# Fitting a helical minibinder to a UPF0102 protein

The starting design was an 82-residue minibinder that sat against UPF0102 protein IRI77_32685, from Bryobacterales, mainly through its first and sixth helices.

Target sequence: MAWGRRAEDLAHRYLQAKGFQVVERNWVDPARRGEVDILAWDGDRLVFVEVKSRRNADFGDPERAIGEEKIKRLRRAAWFLLRRWRIPEEKARFDLVTVLFEPFEIRHIPDSWSLHRSNSVF

Starting binder sequence: SVDDLINQAARVGKDLSDEEFEEFKDAIRRGDAELYEEFAIARGVPEAEARAFSPEDFREAQRQNPGDLLDDARETLQEQAQ

Backbone model:
């Protein structure tokens, strides 16, 4: 989808400008059960980033909580990578980047979702 | 905030010619708030909004060096207008 790819490209550049080191885009685990839009280092934290976009605010607030099914896929990807790369859970962070195209606005919301079922967002 | 500045800059850059856009990015790279504000106002940003940023916001924008982001945003927004 053209809008989704453009939003991910913009999120990538936005995070780089903020000092993130992007490692991977659109990563899917071998069993194709988990996926991550952007995987990046922010210092010594491995950050799993979900990118959401909307054409304009009339179609809903892109900062709304990530849906349950999407969170499950994000968690599967996170658990796989943390185990595979032997990264402690406390070194992981789970962020949201939102892109609104009209009027243009990109925002980064750190700690937007978590590895465990507690839905303590904001 | 610097995030608000960068978002405003992306909206301004959409409407600039190639030559103007390079000057605009250079103003941000140098932290030239006055020239930035002139570009923004010329492109229809209300004066109060164009002048809403602190020297600290411009210093952080310089540090982030957002030229590549602004390039991609401008290209994307121009494509969406077609």
């Amino acid at each position: 989808m053209a809008w989704g790819r453009r939003a991910e490209d913009l999120a990538h550049r936005y995070l780089q400008a903020k000092g993130f080191q992007v490692v991977e885009r659109n990563w899917v685990d071998p069993a194709r059960r988990g996926e991550v839009d952007i995987l990046a280092w922010d210092g010594d934290r491995l950050v799993f980033v979900e990118v959401k976009s909307r054409r304009n605010a009339d179609f809903g607030d892109p900062e709304r909580a990530i849906g349950e099914e999407k969170i499950k896929r994000l968690r599967r990807a996170a658990w796989f990578l943390l185990r595979r790369w032997r990264i402690p859970e406390e070194k992981a962070r789970f962020d949201l980047v939102t892109v609104l195209f009209e009027p243009f606005e990109i925002r980064h919301i750190p700690d937007s979702w978590s590895l465990h079922r507690s839905n303590s967002v904001f | 905030s610097v995030d608000d500045l960068i978002n405003q800059a992306a909206r301004v850059g959409k409407d600039l010619s190639d030559e103007e856009f390079e000057e605009f990015k250079d103003a941000i790279r140098r932290g030239d708030a006055e020239l930035y504000e002139e570009f923004a106002i010329a492109r229809g940003v209300p004066e109060a909004e164009a002048r809403a940023f602190s020297p600290e916001d411009f210093r952080e924008a310089q540090r982030q060096n957002p030229g590549d982001l602004l390039d991609d945003a401008r290209e994307t927004l121009q494509e969406q207008a077609q």

The binder's first helix lay by a target loop and strand spanning Phe104 to Ile106, and also reached Tyr14 and Lys18 on the target's helical face. The sixth helix ran along that face, past target Arg6 and Arg13, and touched the target loop residues Trp3, Phe101 and Phe104. All structures and binding effects here were computed rather than measured, so they may be mistaken.

## The sixth helix and its surroundings

The first design combined A73W and T76M in the sixth helix and was predicted to bind more weakly than the starting sequence. Binder Ala73 had rested against target Phe104. The tryptophan also reached target Leu10, Tyr14 and Ile106 and hydrogen-bonded to the Leu10 backbone. Binder Met76 stayed on target Arg6, adding a backbone hydrogen bond, but traded Phe101 for Leu10. The added contacts did not explain the decline, and both substitutions were dropped.

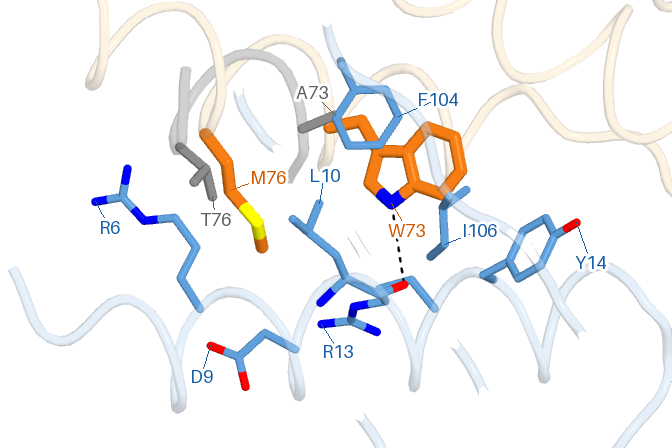
A73W and T76M near target Arg6, Leu10, Tyr14 and Phe104, with old side chains in gray, new ones in orange and target residues in blue. Throughout, dashed lines are the polar contacts of just the one model drawn; the text counts only contacts that most of the models share.

With R59E, in the fifth helix, the design ranked about level with the parent sequence, meaning the best design so far. Neither side chain made lasting contact with the target, which probably explained why reversing the charge mattered so little. Arginine was retained.

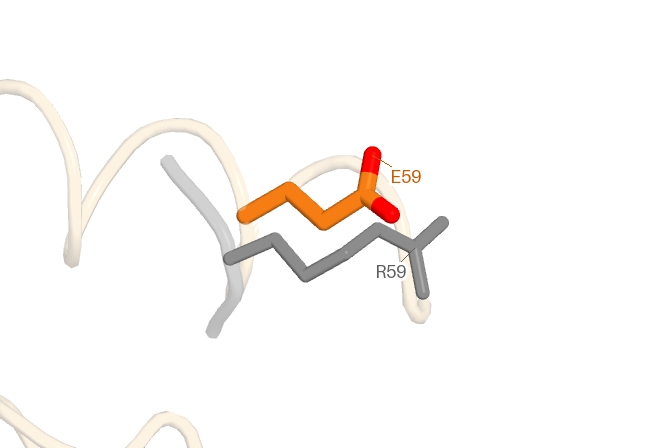
R59E on the binder, with no target residue near enough to be drawn.

## Contacts with the target's strand, helix and loops

N7Q, in the first helix, scored far below the parent sequence. Binder Asn7 had lain against target Glu105 and hydrogen-bonded to the backbone of Ile106. Glutamine carries the same amide one carbon farther out, which may have spoiled that geometry, but the new complex was too uncertain to show it.

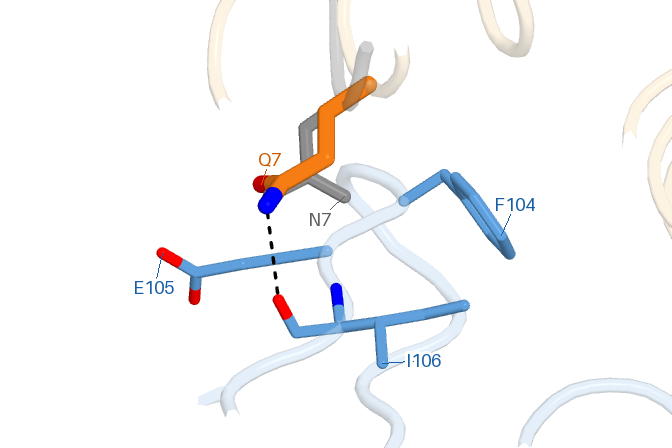
N7Q beside target Phe104, Glu105 and Ile106.

Together, Q64N and E79G were expected to reduce affinity. In the fifth helix, binder Asn64 kept the contact with target Ala17, added a hydrogen bond to its backbone and reached Lys18. In the sixth, binder Gly79 gave up the salt bridge to target Arg6. Binder Ile6 newly touched target Tyr14, and binder Thr76 hydrogen-bonded to Arg6. The lost charge pair, or glycine's tendency to loosen a helix, may have outweighed these gains.

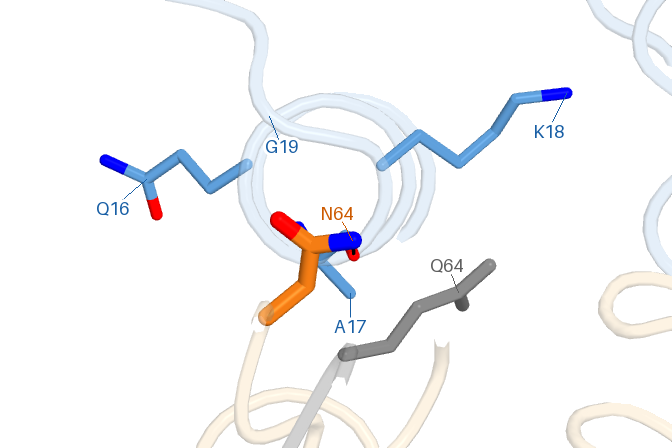
Q64N near target Ala17 and Lys18.

A design carrying D3N and L77M ranked far worse than the parent sequence. Binder Asp3 had formed a hydrogen bond to target Tyr14 and a salt bridge to Lys18, while binder Leu77 had leaned on target Phe104. Removing the charge opposite Lys18 was a plausible cause, but no reliable binding arrangement emerged, and the two effects could not be separated.

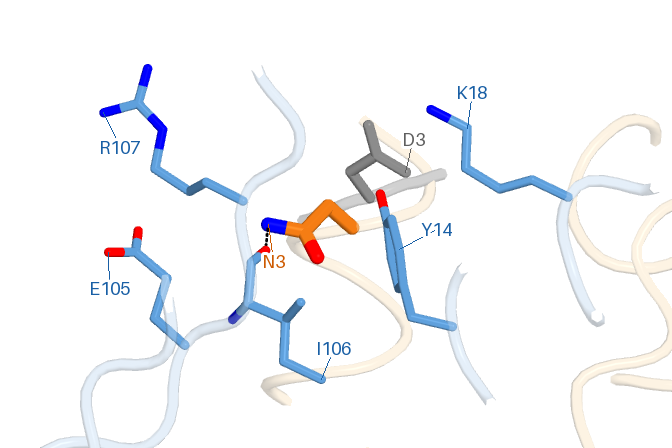
D3N with target Tyr14, Lys18 and Arg107.

L77V, made alone, was predicted to bind more weakly. The shorter valine no longer held a steady contact with target Phe104, although binder Thr76 gained a hydrogen bond to target Arg6. Leucine's extra reach seemed to help cover the aromatic ring.

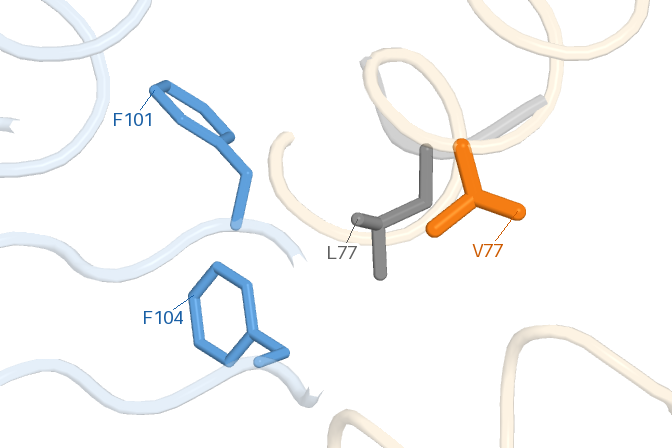
L77V near target Phe101 and Phe104.

The substitution D3H was expected to reduce affinity sharply. Histidine only grazed target Tyr14, and both the hydrogen bond to that residue and the salt bridge to target Lys18 disappeared. A bulkier, mostly neutral ring was apparently a poor replacement for a carboxylate that served two partners.

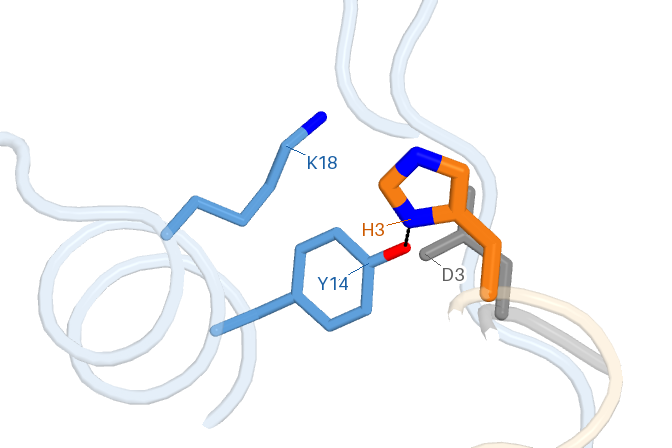
D3H opposite target Tyr14 and Lys18.

Farther along the first helix, R11Y scored far below the parent sequence. Binder Arg11 had both lain against target Phe104 and hydrogen-bonded to its backbone. The tyrosine design could not be placed with confidence, but a rigid ring may have been unable to copy arginine's flexible stem and hydrogen-donating tip.

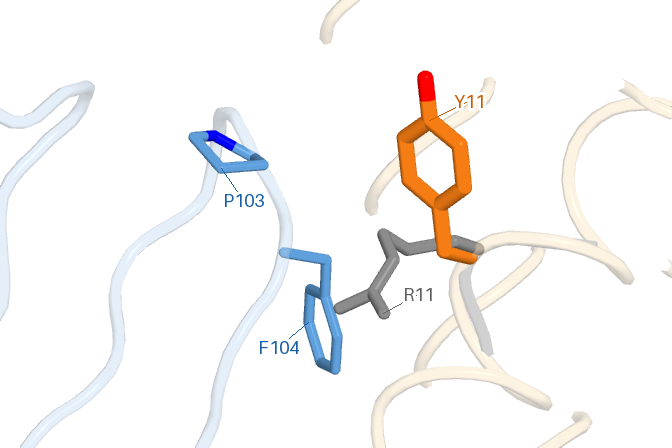
R11Y beside target Pro103 and Phe104.

## Charged side chains on both sides of the interface

The pair E38R and E79D was predicted to bind more tightly, and this design became the parent sequence. Binder position 38, in the third helix, had no lasting target contact before or after. Binder Asp79 preserved the salt bridge to target Arg6, and binder Thr76 gained a hydrogen bond to the same arginine. That bond had also appeared in lower-ranking designs, so the contacts left the source of the gain unclear.

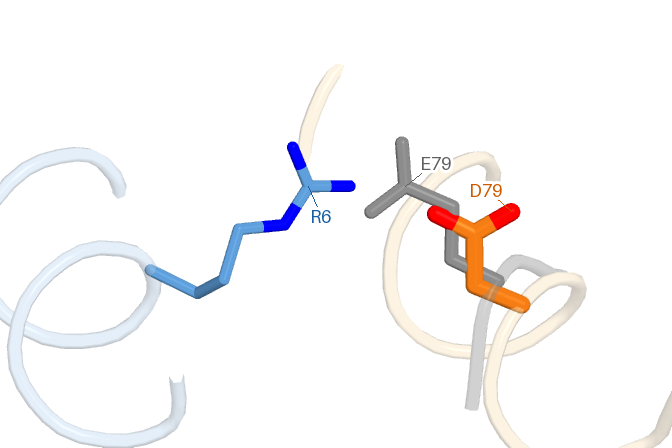
E79D next to target Arg6.

Combining R11K with L77R gave a design that ranked far worse than this new parent. Both original binder residues had touched target Phe104, and their replacements yielded no dependable model of the complex. Lysine has fewer hydrogen-bonding options than arginine, while Arg77 would bring a charge into a nonpolar contact. Either could have been responsible.

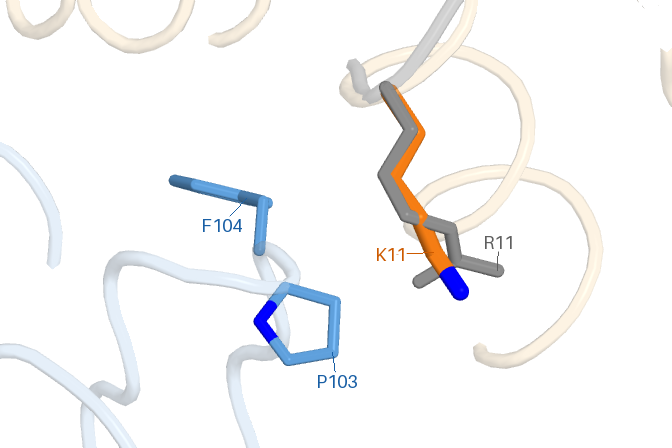
R11K near target Pro103 and Phe104.

D72L, in the sixth helix, was expected to enhance affinity and was carried forward. Binder Asp72 had formed a salt bridge with target Arg13, whereas leucine settled against target Asp9 and Leu10. Binder Asp68 also lost its packing against Arg13. Exposed salt bridges compete with water and often contribute little, so covering the nonpolar Leu10 side chain was plausibly worth more.

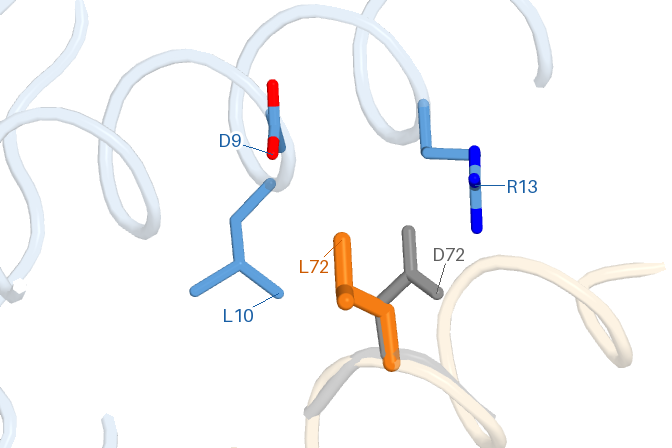
D72L among target Asp9, Leu10 and Arg13.

## Around target Ile106 and Tyr14

A10L, in the binder's first helix, left predicted affinity essentially unchanged. Alanine had touched target Phe104, and leucine extended that contact to target Ile106. There seemed to be room for a larger side chain but no clear reward, so the parent sequence kept alanine.

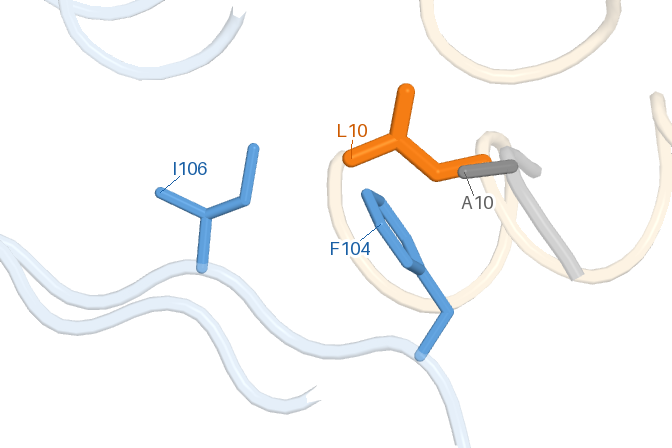
A10L on the binder, beside target Phe104 and Ile106.

The design with N7A and L69I scored far below the parent sequence. Binder Ala7 touched target Phe104 but lost the Glu105 contact and the hydrogen bond to the Ile106 backbone. Binder Ile69 met target Arg13 and Tyr14 just as leucine had, and binder Asp68 and Asp3 gained packing against those two residues, respectively. The missing hydrogen bond was the likelier cause, though neither substitution was tested alone.

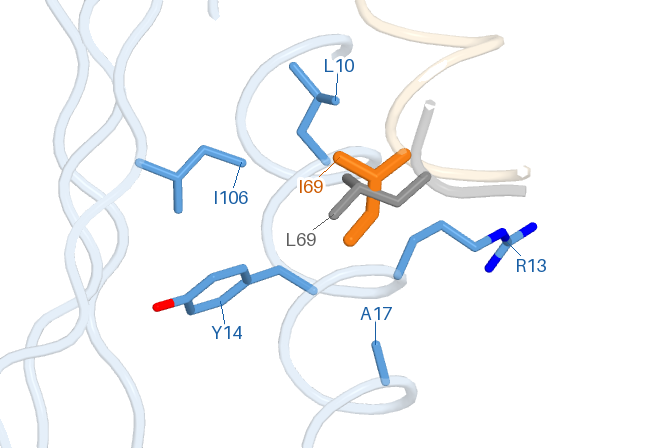
L69I among target Leu10, Arg13, Tyr14 and Ala17.

D3F together with D68K was predicted to bind much more weakly. Binder Phe3 lay against target Tyr14 and Lys18 but made neither of aspartate's polar interactions. Binder Asp68 had only brushed target Arg13, and lysine now put a positive charge close to that arginine. Repulsion may have compounded the loss at position 3.

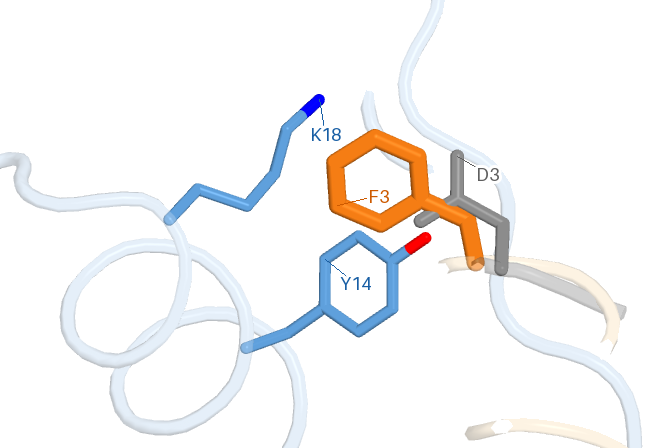
D3F against target Tyr14 and Lys18.

## From the target's Trp3 loop to its strand

With D79E and Q80M, the design ranked better and replaced the parent sequence. Binder position 79 returned to glutamate, still paired with target Arg6. Binder Gln80 had touched target Phe101 in the parent, whereas methionine nestled among target Trp3, Arg55 and Phe101. Binder Thr76 also gained contact with Trp3. Methionine's flexible, nonpolar side chain suits aromatic neighbors, which offered a likely explanation, although its effect was not isolated.

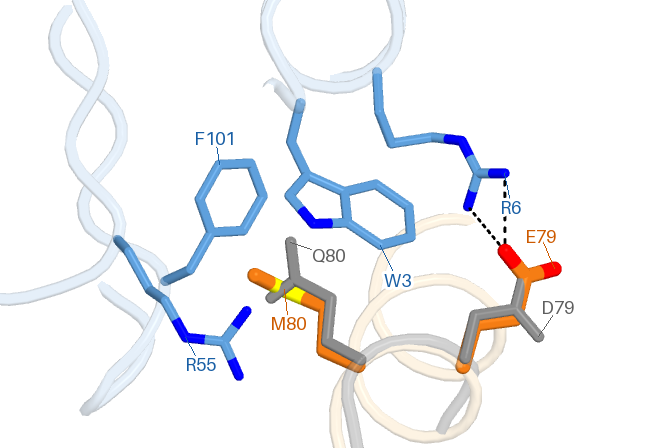
D79E and Q80M with target Trp3, Arg6, Arg55 and Phe101.

L69M scored about the same as the parent sequence and was not kept. Methionine preserved leucine's contacts with target Arg13 and Tyr14 and added target Leu10. Leucine apparently already covered this patch well enough.

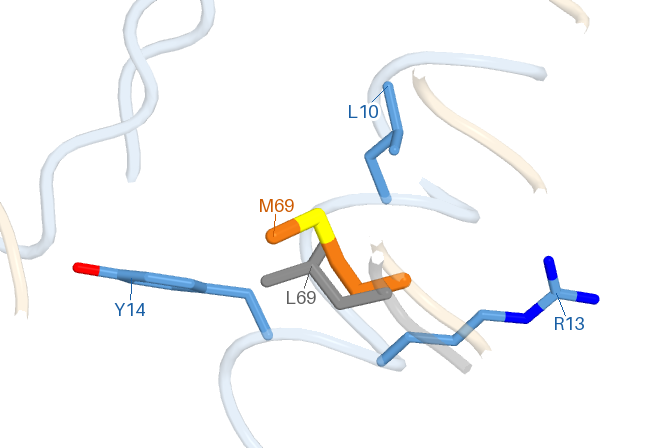
L69M near target Leu10, Arg13 and Tyr14.

In the first helix, N7H was expected to have little effect on affinity. Histidine maintained the contact with target Glu105 and the hydrogen bond to the Ile106 backbone, and also touched target Phe104. A ring nitrogen can sit at a reach similar to that of asparagine's amide, perhaps explaining why histidine was tolerated where glutamine was not. Asparagine stayed.

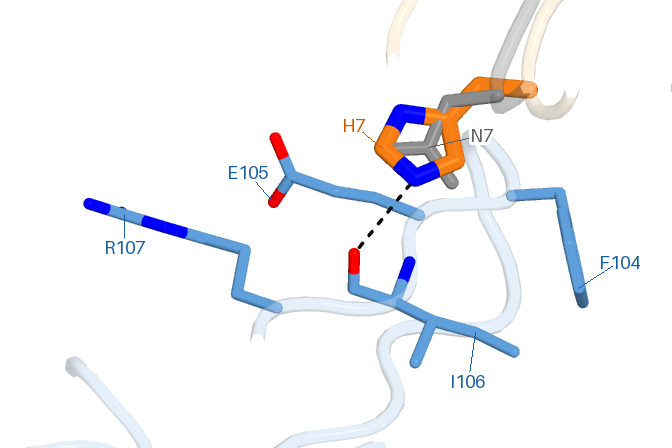
N7H beside target Phe104, Glu105, Ile106 and Arg107.

## What the target's surface favored

The best design overall was the one produced by D79E and Q80M, which differed from the start by E38R, D72L and Q80M. It ranked far better than the starting design, and its interface was predicted with confidence.

Final binder sequence: SVDDLINQAARVGKDLSDEEFEEFKDAIRRGDAELYERFAIARGVPEAEARAFSPEDFREAQRQNPGDLLDLARETLQEMAQ

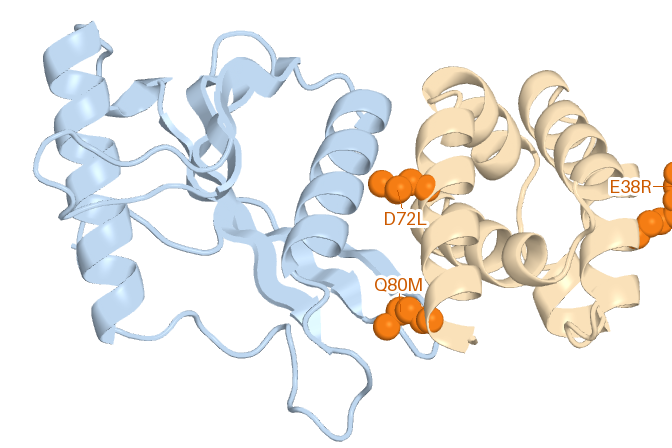
The final complex, with the target in pale blue, the binder in pale orange and the side chains changed by E38R, D72L and Q80M as orange spheres.

On the binder's first helix, the predictions favored precise polar contacts. These were aspartate at position 3 for target Tyr14 and Lys18, asparagine or histidine at 7 for the target Ile106 backbone, and arginine at 11 for target Phe104. In the final model, binder Asp4 also paired with target Arg107. Binder position 10 accepted alanine or leucine.

On the sixth helix, they favored mostly nonpolar side chains. Leucine or methionine at 69 and leucine at 72 covered the target's helical face, alanine at 73 and leucine at 77 met target Phe104, and methionine at 80 lay by target Trp3 and Phe101. Threonine at 76 and an acidic residue at 79 engaged target Arg6.

The predictions argued against replacing binder Asp3 or Arg11, lengthening Asn7 to glutamine or shortening Leu77. Paired substitutions also cast doubt on alanine at 7, glycine at 79, added bulk at 73 and 76, and a positive charge facing target Arg13. Extra contacts alone did not ensure a better rank, and the designs that advanced kept the first helix's polar anchors while refining the fit of the sixth.